Mutating a nanobody against ribosomal protein eL18

The target is large ribosomal subunit protein eL18 from Candidatus Micrarchaeota.

Target sequence: MKHEKDNQLLRSLIGDLLKTEKPLWIKVAYELSKPRRKRIEVNLSKIDAFANDDETILVPGKVLGSGNVSKKVTVAAFSFSESAKQLISMAGGKAMTIESLRKTNPEGKGVTIIK

Starting nanobody, numbered sequentially along its chain: QVQLQESGGGLVQAGGSLRLSCTTSGRSLSNSLPSWFRQAPGEEREFVGAINWSEGRTYYADSVKGRFTISRDNAKNTFYLQMNSLKTEDTAVYYCAAVILPPGNRGEVSYYWGQGTQVTVSS

Here is the predicted structure of the unmutated complex.
């Protein structure tokens, strides 16, 4: 059930991203097309180390709440742990879905992929 | 530099089967996501399915799941769309496409399209 729901969401997302024909979104679709064993998981500490304040970060996978984040960042990902969402919000940032970011930034301008 | 060419389109009766081919040339497909789209008259282009070339994992739109299968032949640089249990709603121009990423994530993503092949499903 959970795997099938995630697979349905992934299929729909990959198709939507490919339809954009924009370089950022196409690259995200490719990364998401990898099998579960190669699924990207990124800790907040890595995001904090590489991101700048007010930057928009995209993780084509899951964001985990390990470590801290002190920078105010907008983070889009396929999924988040609950602790990751809380820590991002506490630093003044925003956690969102990849689809939500695509809708508000269809060109993908100013988005940095961390994986 | 990459060229894609569809073949295998045509007229088929509802309930029938048809196999489309997309032959690619010019670059390795090892870092690619070959895909199929379709477009019916007056409608926007619709995602049909994709295959991660190196991993072999496939993804399908809900409208075709269980009826369509994507496969690949590494030796021929070709990927296929096997369409079974065809319905009149499947009538469209079918396009193959491929996302190709440079090795090591360096450089820009390239996205290539074929010219399309007509599939018509009669009742």
């Amino acid at each position: 059930m959970k795997h099938e729901k995630d697979n349905q969401l992934l299929r729909s997302l990959i198709g939507d991203l490919l339809k954009t024909e924009k370089p950022l979104w196409i690259k995200v679709a490719y990364e998401l097309s990898k099998p579960r064993r190669k699924r990207i998981e990124v800790n907040l500490s890595k995001i904090d180390a590489f991101a700048n304040d007010d930057e928009t970060i995209l993780v084509p996978g899951k964001v985990l709440g390990s470590g801290n984040v002190s920078k105010k960042v907008t983070v889009a990902a396929f999924s988040f742990s609950e602790s990751a969402k809380q820590l991002i919000s506490m630093a003044g940032g925003k956690a969102m879905t990849i689809e939500s970011l695509r809708k508000t930034n269809p060109e993908g301008k100013g988005v940095t992929i961390i994986k | 530099q990459v060229q894609l060419q569809e073949s295998g389109g045509g007229l088929v009766q509802a309930g029938g089967s048809l196999r489309l081919s997309c032959t690619t040339s010019g670059r390795s497909l090892s870092n690619s996501l070959p895909s199929w789209f379709r477009q019916a008259p007056g409608e926007e282009r619709e995602f049909v399915g994709a295959i991660n070339w190196s991993e072999g994992r496939t993804y399908y739109a809900d409208s075709v799941k269980g009826r369509f299968t994507i496969s690949r032949d590494n030796a021929k640089n070709t990927f296929y769309l096997q369409m079974n249990s065809l319905k009149t709603e499947d009538t469209a121009v079918y396009y193959c496409a491929a996302v190709i990423l440079p090795p090591g994530n360096r450089g820009e993503v390239s996205y290539y399209w074929g010219q399309g092949t007509q599939v018509t499903v009669s009742s």

Every structure and binding outcome here is a computational prediction, and none comes from an experiment.

Trial 1 makes Y59G and Y111V in the starting nanobody, our reference, meaning the best design so far. In CDR2, Y59 rests against target L10, R11, I14 and S33 and hydrogen-bonds to the S33 backbone. In CDR3, Y111 touches target E21 and I26. The variant is inferior by the score and has no reliable binding pose. Removing two large rings probably leaves gaps against the target's helices.

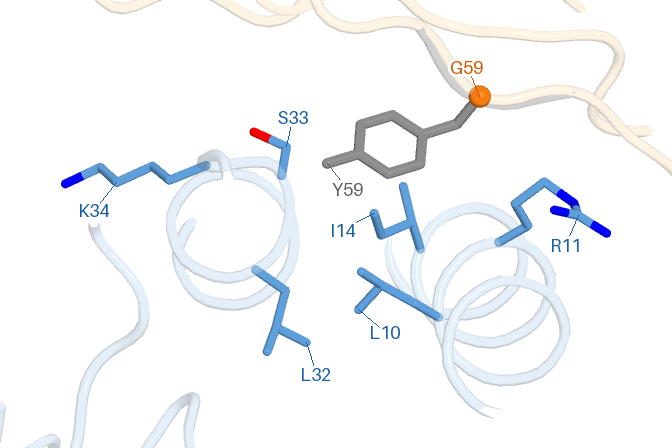
Y59G overlaid on the reference pose near target L10, R11, I14 and S33, with the old side chain gray, the new orange and target residues blue. In every panel, a dashed line is a polar contact in that particular model; some don't hold up in repeat predictions, and the text doesn't count them.

Trial 2 combines N31D, G107D and Y111M. Binder N31 grazes target Y30, G107 has no consistent partner, and Y111 lies against target E21 and I26. Together they are predicted to diminish binding. The complex is too uncertain to read, though losing the ring or the glycine's backbone freedom could matter.

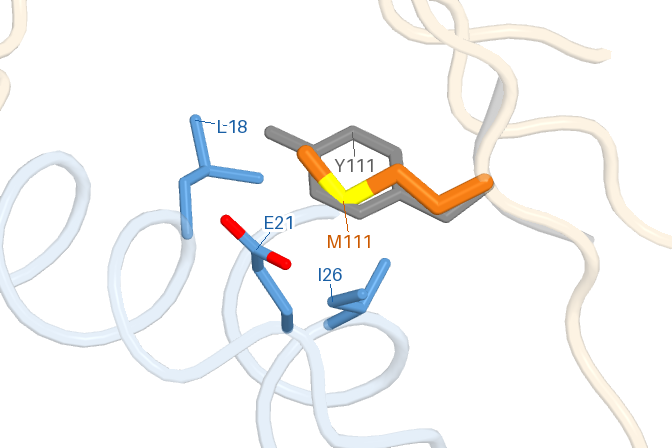
Y111M beside target L18, E21 and I26.

In trial 3, the mutations are L33S and E55D. Binder L33, in CDR1, nestles among target L18, A29, Y30 and S33, while E55, in CDR2, touches target P35 and forms a salt bridge with K38. By the score the pair is inferior, and its placement is unresolved. Serine may cover that largely hydrophobic patch poorly, and aspartate keeps the charge but has less reach.

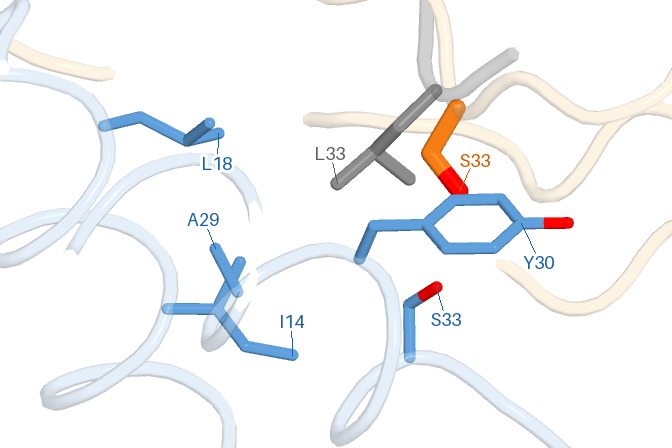
L33S on the reference pose, among target L18, A29, Y30 and S33.

Trial 4 brings S32H, E55A and L101Q. Binder S32 brushes target Y30, E55 pairs with target K38, and L101, in CDR3, leans on target K27 and Y30. The prediction is diminished binding, with no dependable geometry. Alanine cannot form a salt bridge, and glutamine puts a polar group beside an aromatic ring, so either may contribute.

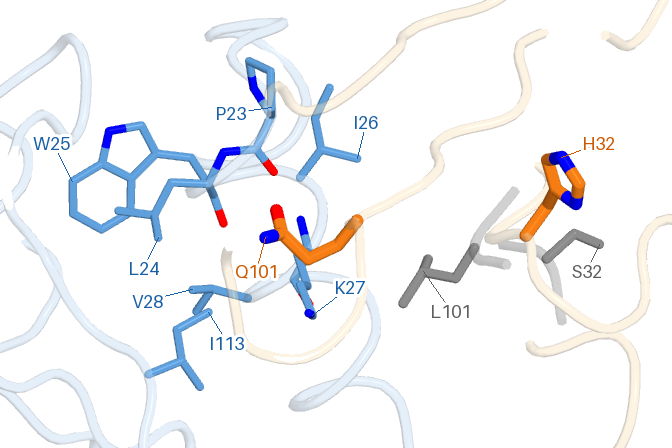
L101Q and S32H on the reference pose, with target I26 and K27.

Trial 5 tries S32M, L101G and N105Q. Binder L101 sits against target K27 and Y30, whereas S32 only skims that tyrosine and N105 that lysine. This design is inferior by the score, and its contacts cannot be assigned. Glycine at 101 offers no side chain for packing and might also loosen the loop.

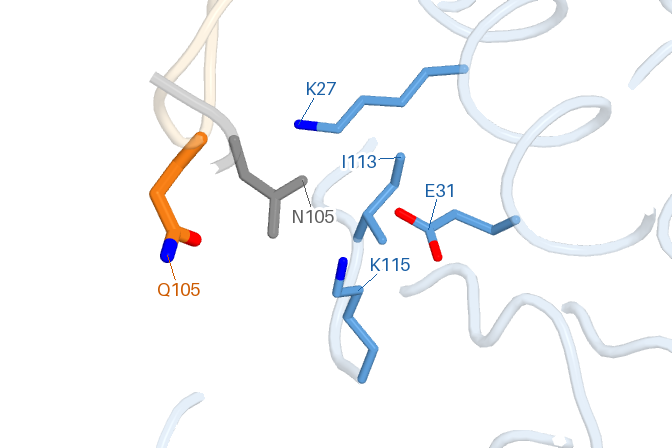
N105Q on the reference pose, near target K27, E31 and K115.

N31Y, L33W and N52T make up trial 6. Binder N31 lightly meets target Y30, L33 occupies the patch around target L18, and N52 hydrogen-bonds to target S33. The set is predicted to diminish binding, and no convincing pose emerges. Tryptophan may be too bulky for the leucine's space, and threonine may not reach the asparagine's partner.

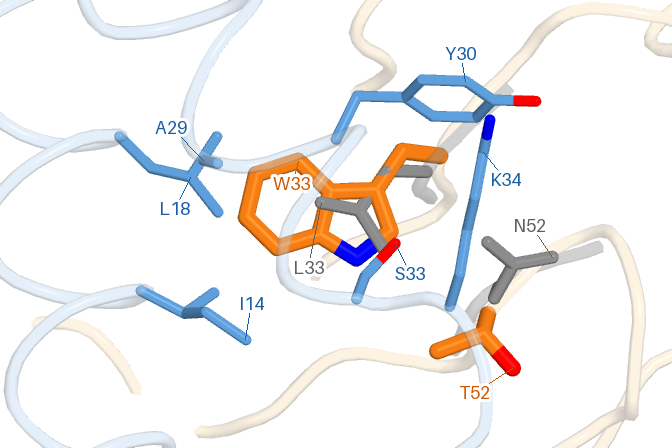
L33W and N52T on the reference pose, facing target L18, Y30 and S33.

Trial 7 pairs S32T with Y111V. Binder S32 hardly meets target Y30, while Y111 covers target E21 and I26. The result is inferior by the score, without a trustworthy structure. Every replacement of Y111 so far has accompanied a setback, which suggests its broad ring is useful, although it has never changed alone.

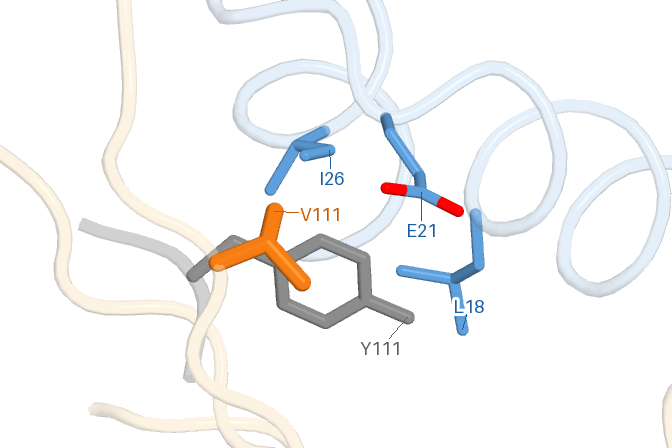
Y111V on the reference pose, beside target L18, E21 and I26.

Trial 8 introduces N31D, R57I and T58E. Binder N31 grazes target Y30, R57 lies on target P35, and T58 makes no lasting contact. Binding is predicted to diminish, and the arrangement is uncertain. All three mutations shift the charge in the negative direction, but no contacts are available to show whether that matters.

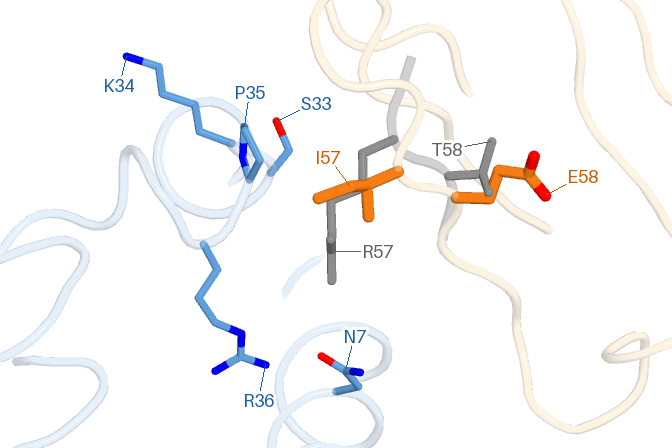
R57I and T58E on the reference pose, near target S33, K34 and P35.

Trial 9 joins N31D to L101V. Binder N31 sits at the edge of target Y30, and L101 contacts both that ring and target K27. The score rates the variant inferior, and it cannot be placed with confidence. Valine is still hydrophobic, so if position 101 is responsible, shape or backbone preference probably counts too.

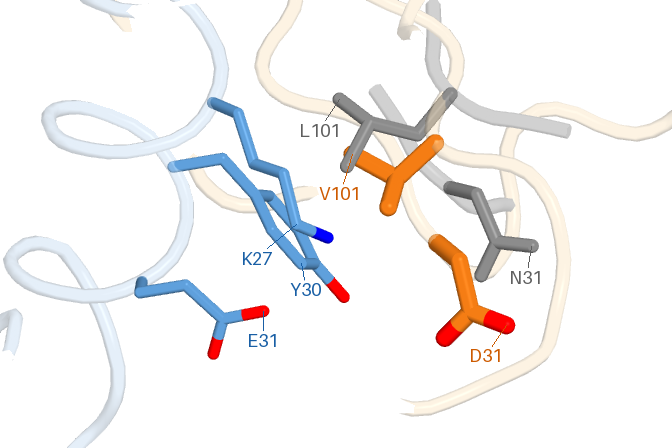
L101V and N31D with target K27, Y30 and E31.

In trial 10, V99P and V109W replace two CDR3 valines that both touch target I26. They are predicted to diminish binding, leaving no clear pose. Proline could distort the base of the loop, while tryptophan could crowd a spot that accommodates a small hydrophobic group.

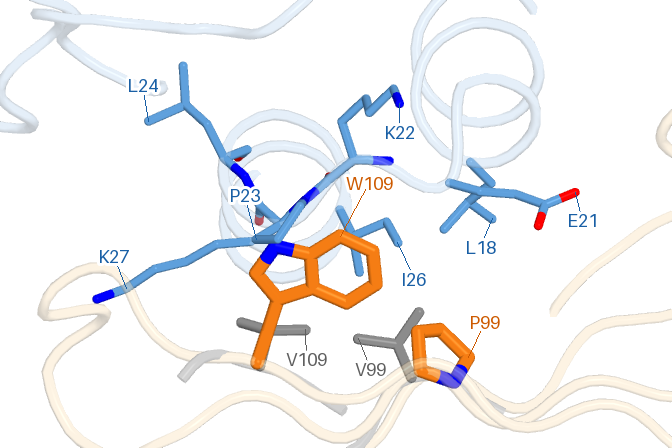
V109W and V99P on the reference pose, around target P23, I26 and K27.

Trial 11 tests S32F and N105D, at positions that only brush target Y30 and K27, respectively. The design is inferior by the score, with an unresolved interface. Such marginal original contacts do not explain the result.

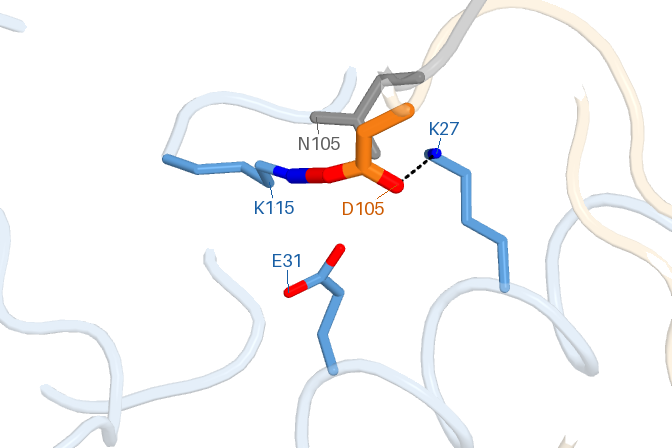
N105D near target K27, E31 and K115.

Trial 12 makes E55M, L101F and N105G. Binder E55 bridges to target K38, L101 rests on target K27 and Y30, and N105 skims that same K27. Diminished binding is predicted, and the new contacts are unknown. Methionine gives up the charge pairing, a plausible cost that cannot be separated from the CDR3 changes.

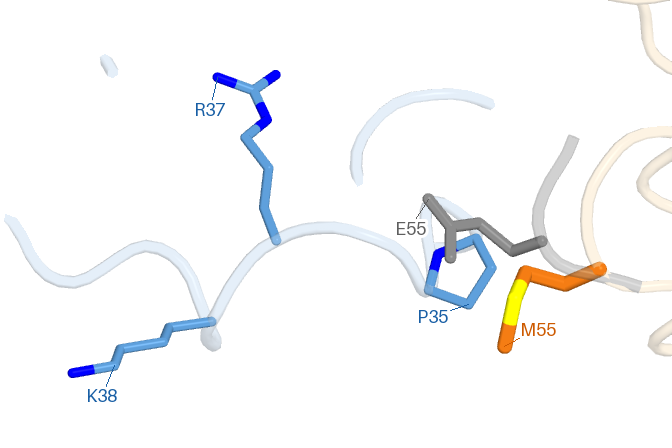
E55M beside target P35, R37 and K38.

Trial 13 groups S35F, L101F and V109Q. Binder S35 just reaches target L18, L101 meets target K27 and Y30, and V109 touches target I26. This combination is inferior by the score and yields no reliable complex. The added rings may crowd the interface, or glutamine may be too polar a partner for isoleucine.

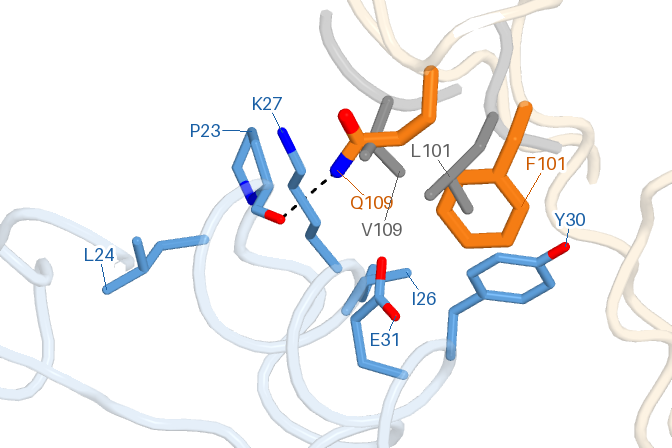
V109Q and L101F with target I26, K27 and Y30.

Trial 14 couples E55D with S110Y. Binder E55 lies against target P35 and pairs with K38, while S110 has no regular partner. The two are predicted to diminish binding, again without a settled pose. As in trial 3, the shorter acid may reach the lysine less easily, though the new tyrosine could also be responsible.

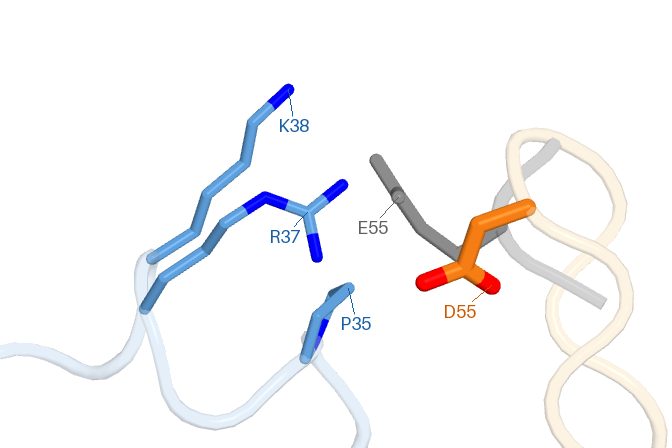
E55D facing target P35, R37 and K38.

Trial 15 combines S32A, R57N and L101P. Binder S32 grazes target Y30, R57 rests on target P35, and L101 touches target K27 and Y30. The variant is far superior by the score and becomes the reference, carrying all three mutations forward.

Binder N57 keeps the contact with target P35 and adds a hydrogen bond to the backbone of target S33. Binder P101 lets go of target K27 but stays on Y30, which binder A32 still only brushes. Elsewhere, binder Y111 gains contact with target L18. The short amide at 57 seems well sized to meet the target backbone, and proline may stiffen CDR3 while presenting its ring to the tyrosine. Since the mutations arrive together, none can take the credit alone.

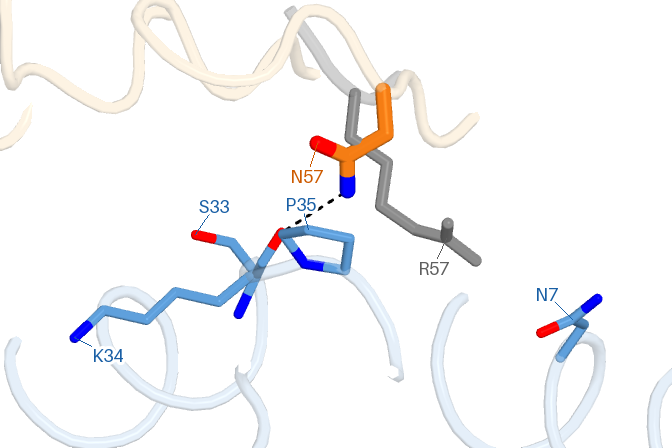
R57N beside target S33, K34 and P35.

Trial 16 makes N31D and P34A, both in CDR1. In the current reference, the backbone of N31 hydrogen-bonds to target Y30, and P34 has no persistent contact. The pair is predicted to boost binding, and both mutations join the reference.

Binder D31 keeps the backbone bond, A34 still has no steady partner, and framework K65 gains a salt bridge with target E4. The local contacts do not explain the gain. Since N31D also appears in three inferior variants, removing the proline may be what helps, perhaps by letting CDR1 relax, but those variants had different backgrounds and companion mutations.

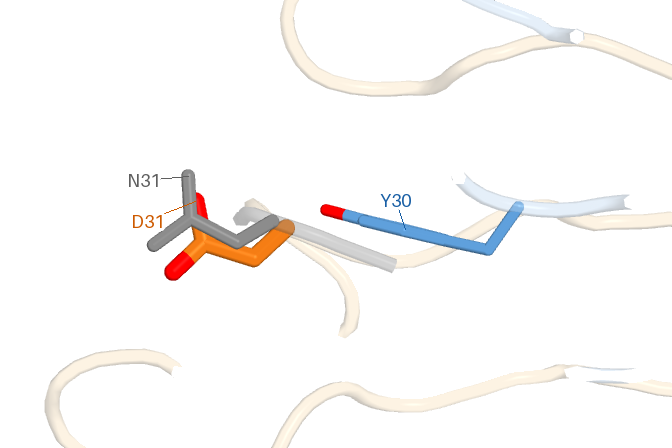
N31D next to target Y30.

Trial 17 introduces Y59F, V99L and N105I. Binder Y59 still lies against target L10, R11 and I14 and bonds to the S33 backbone. Binder V99 now touches target I26 and Y30, and N105 skims target E31 and K115. The set is predicted to diminish binding sharply, with no credible pose, so the reference stands. Phenylalanine keeps the ring but lacks the hydroxyl needed for that hydrogen bond. This is a plausible cause, although the larger leucine or the new isoleucine could contribute.

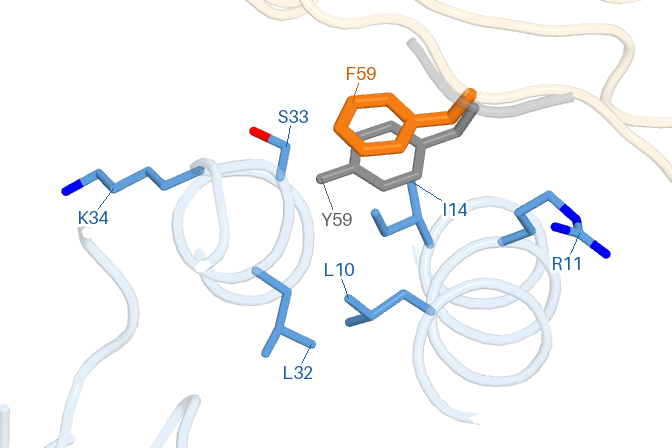
Y59F on the reference pose, among target L10, R11, I14 and S33.

Trial 18 pairs L33I with V99P. Binder L33 contacts target L18, Y30 and S33, and V99 contacts target I26 and Y30. By the score the variant is far inferior, and neither mutation is kept.

Binder I33 trades target S33 for A29, while P99 holds target I26 but loses Y30. Binder V109 picks up target P23, yet Y111 leaves target L18, and the salt bridges from binder E44 to target K19 and binder K65 to target E4 disappear. Such scattered losses suggest that a changed shape at the center shifts how the whole nanobody sits.

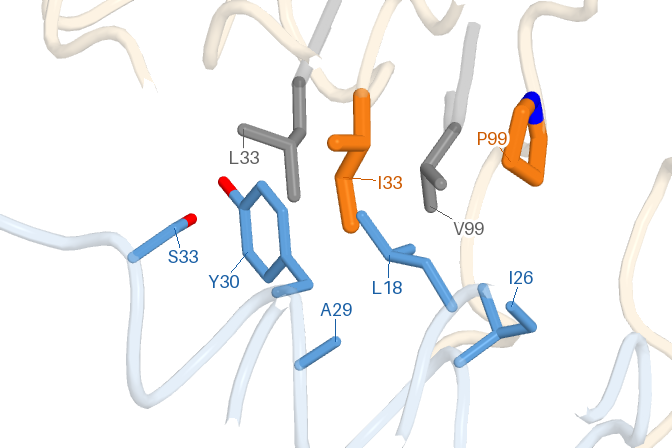
L33I and V99P with target L18, I26, A29, Y30 and S33.

The best design overall comes from trial 16 and carries N31D, S32A, P34A, R57N and L101P. It is far superior to the start by the score, and its interface is predicted with confidence.

Final sequence: QVQLQESGGGLVQAGGSLRLSCTTSGRSLSDALASWFRQAPGEEREFVGAINWSEGNTYYADSVKGRFTISRDNAKNTFYLQMNSLKTEDTAVYYCAAVIPPPGNRGEVSYYWGQGTQVTVSS

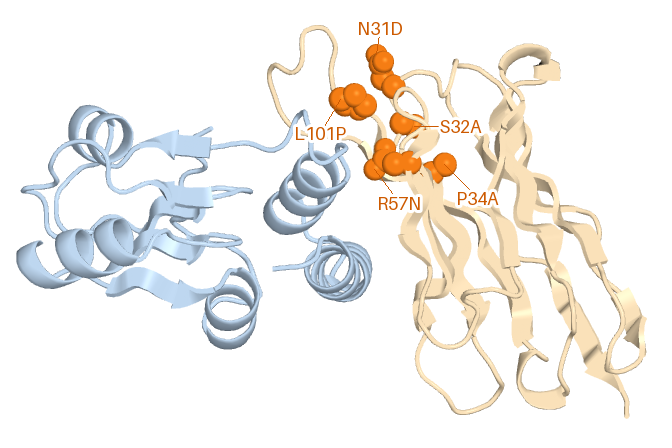
The whole final complex, with the target pale blue, the binder pale orange and side chains that differ from the start as orange spheres.

For this target, the predictions favor closely fitted hydrophobic side chains over its helical L18, I26 and Y30. The binder supplies leucine at 33, valines at 99 and 109, proline at 101 and tyrosine at 111, supported by framework F37, F47 and W113. They also favor hydrogen bonds around target S33, from binder N52, N57 and Y59, with that tyrosine's ring covering target L10, R11 and I14. Complementary charges complete the modelled interface: binder E55 meets target R37 and K38, while binder E44, D62 and K65 meet target K19, R11 and E4, respectively.

The predictions disfavor combinations that replace the binder's Y59 or Y111, shorten or neutralize E55, or reshape L33, V99 or V109, even when a swap looks conservative. Because every trial changes several residues, these are patterns and not isolated effects. The favored designs keep those contacts, add a short hydrogen-bonding side chain at 57, and have proline at 101, with the best also dropping it at 34.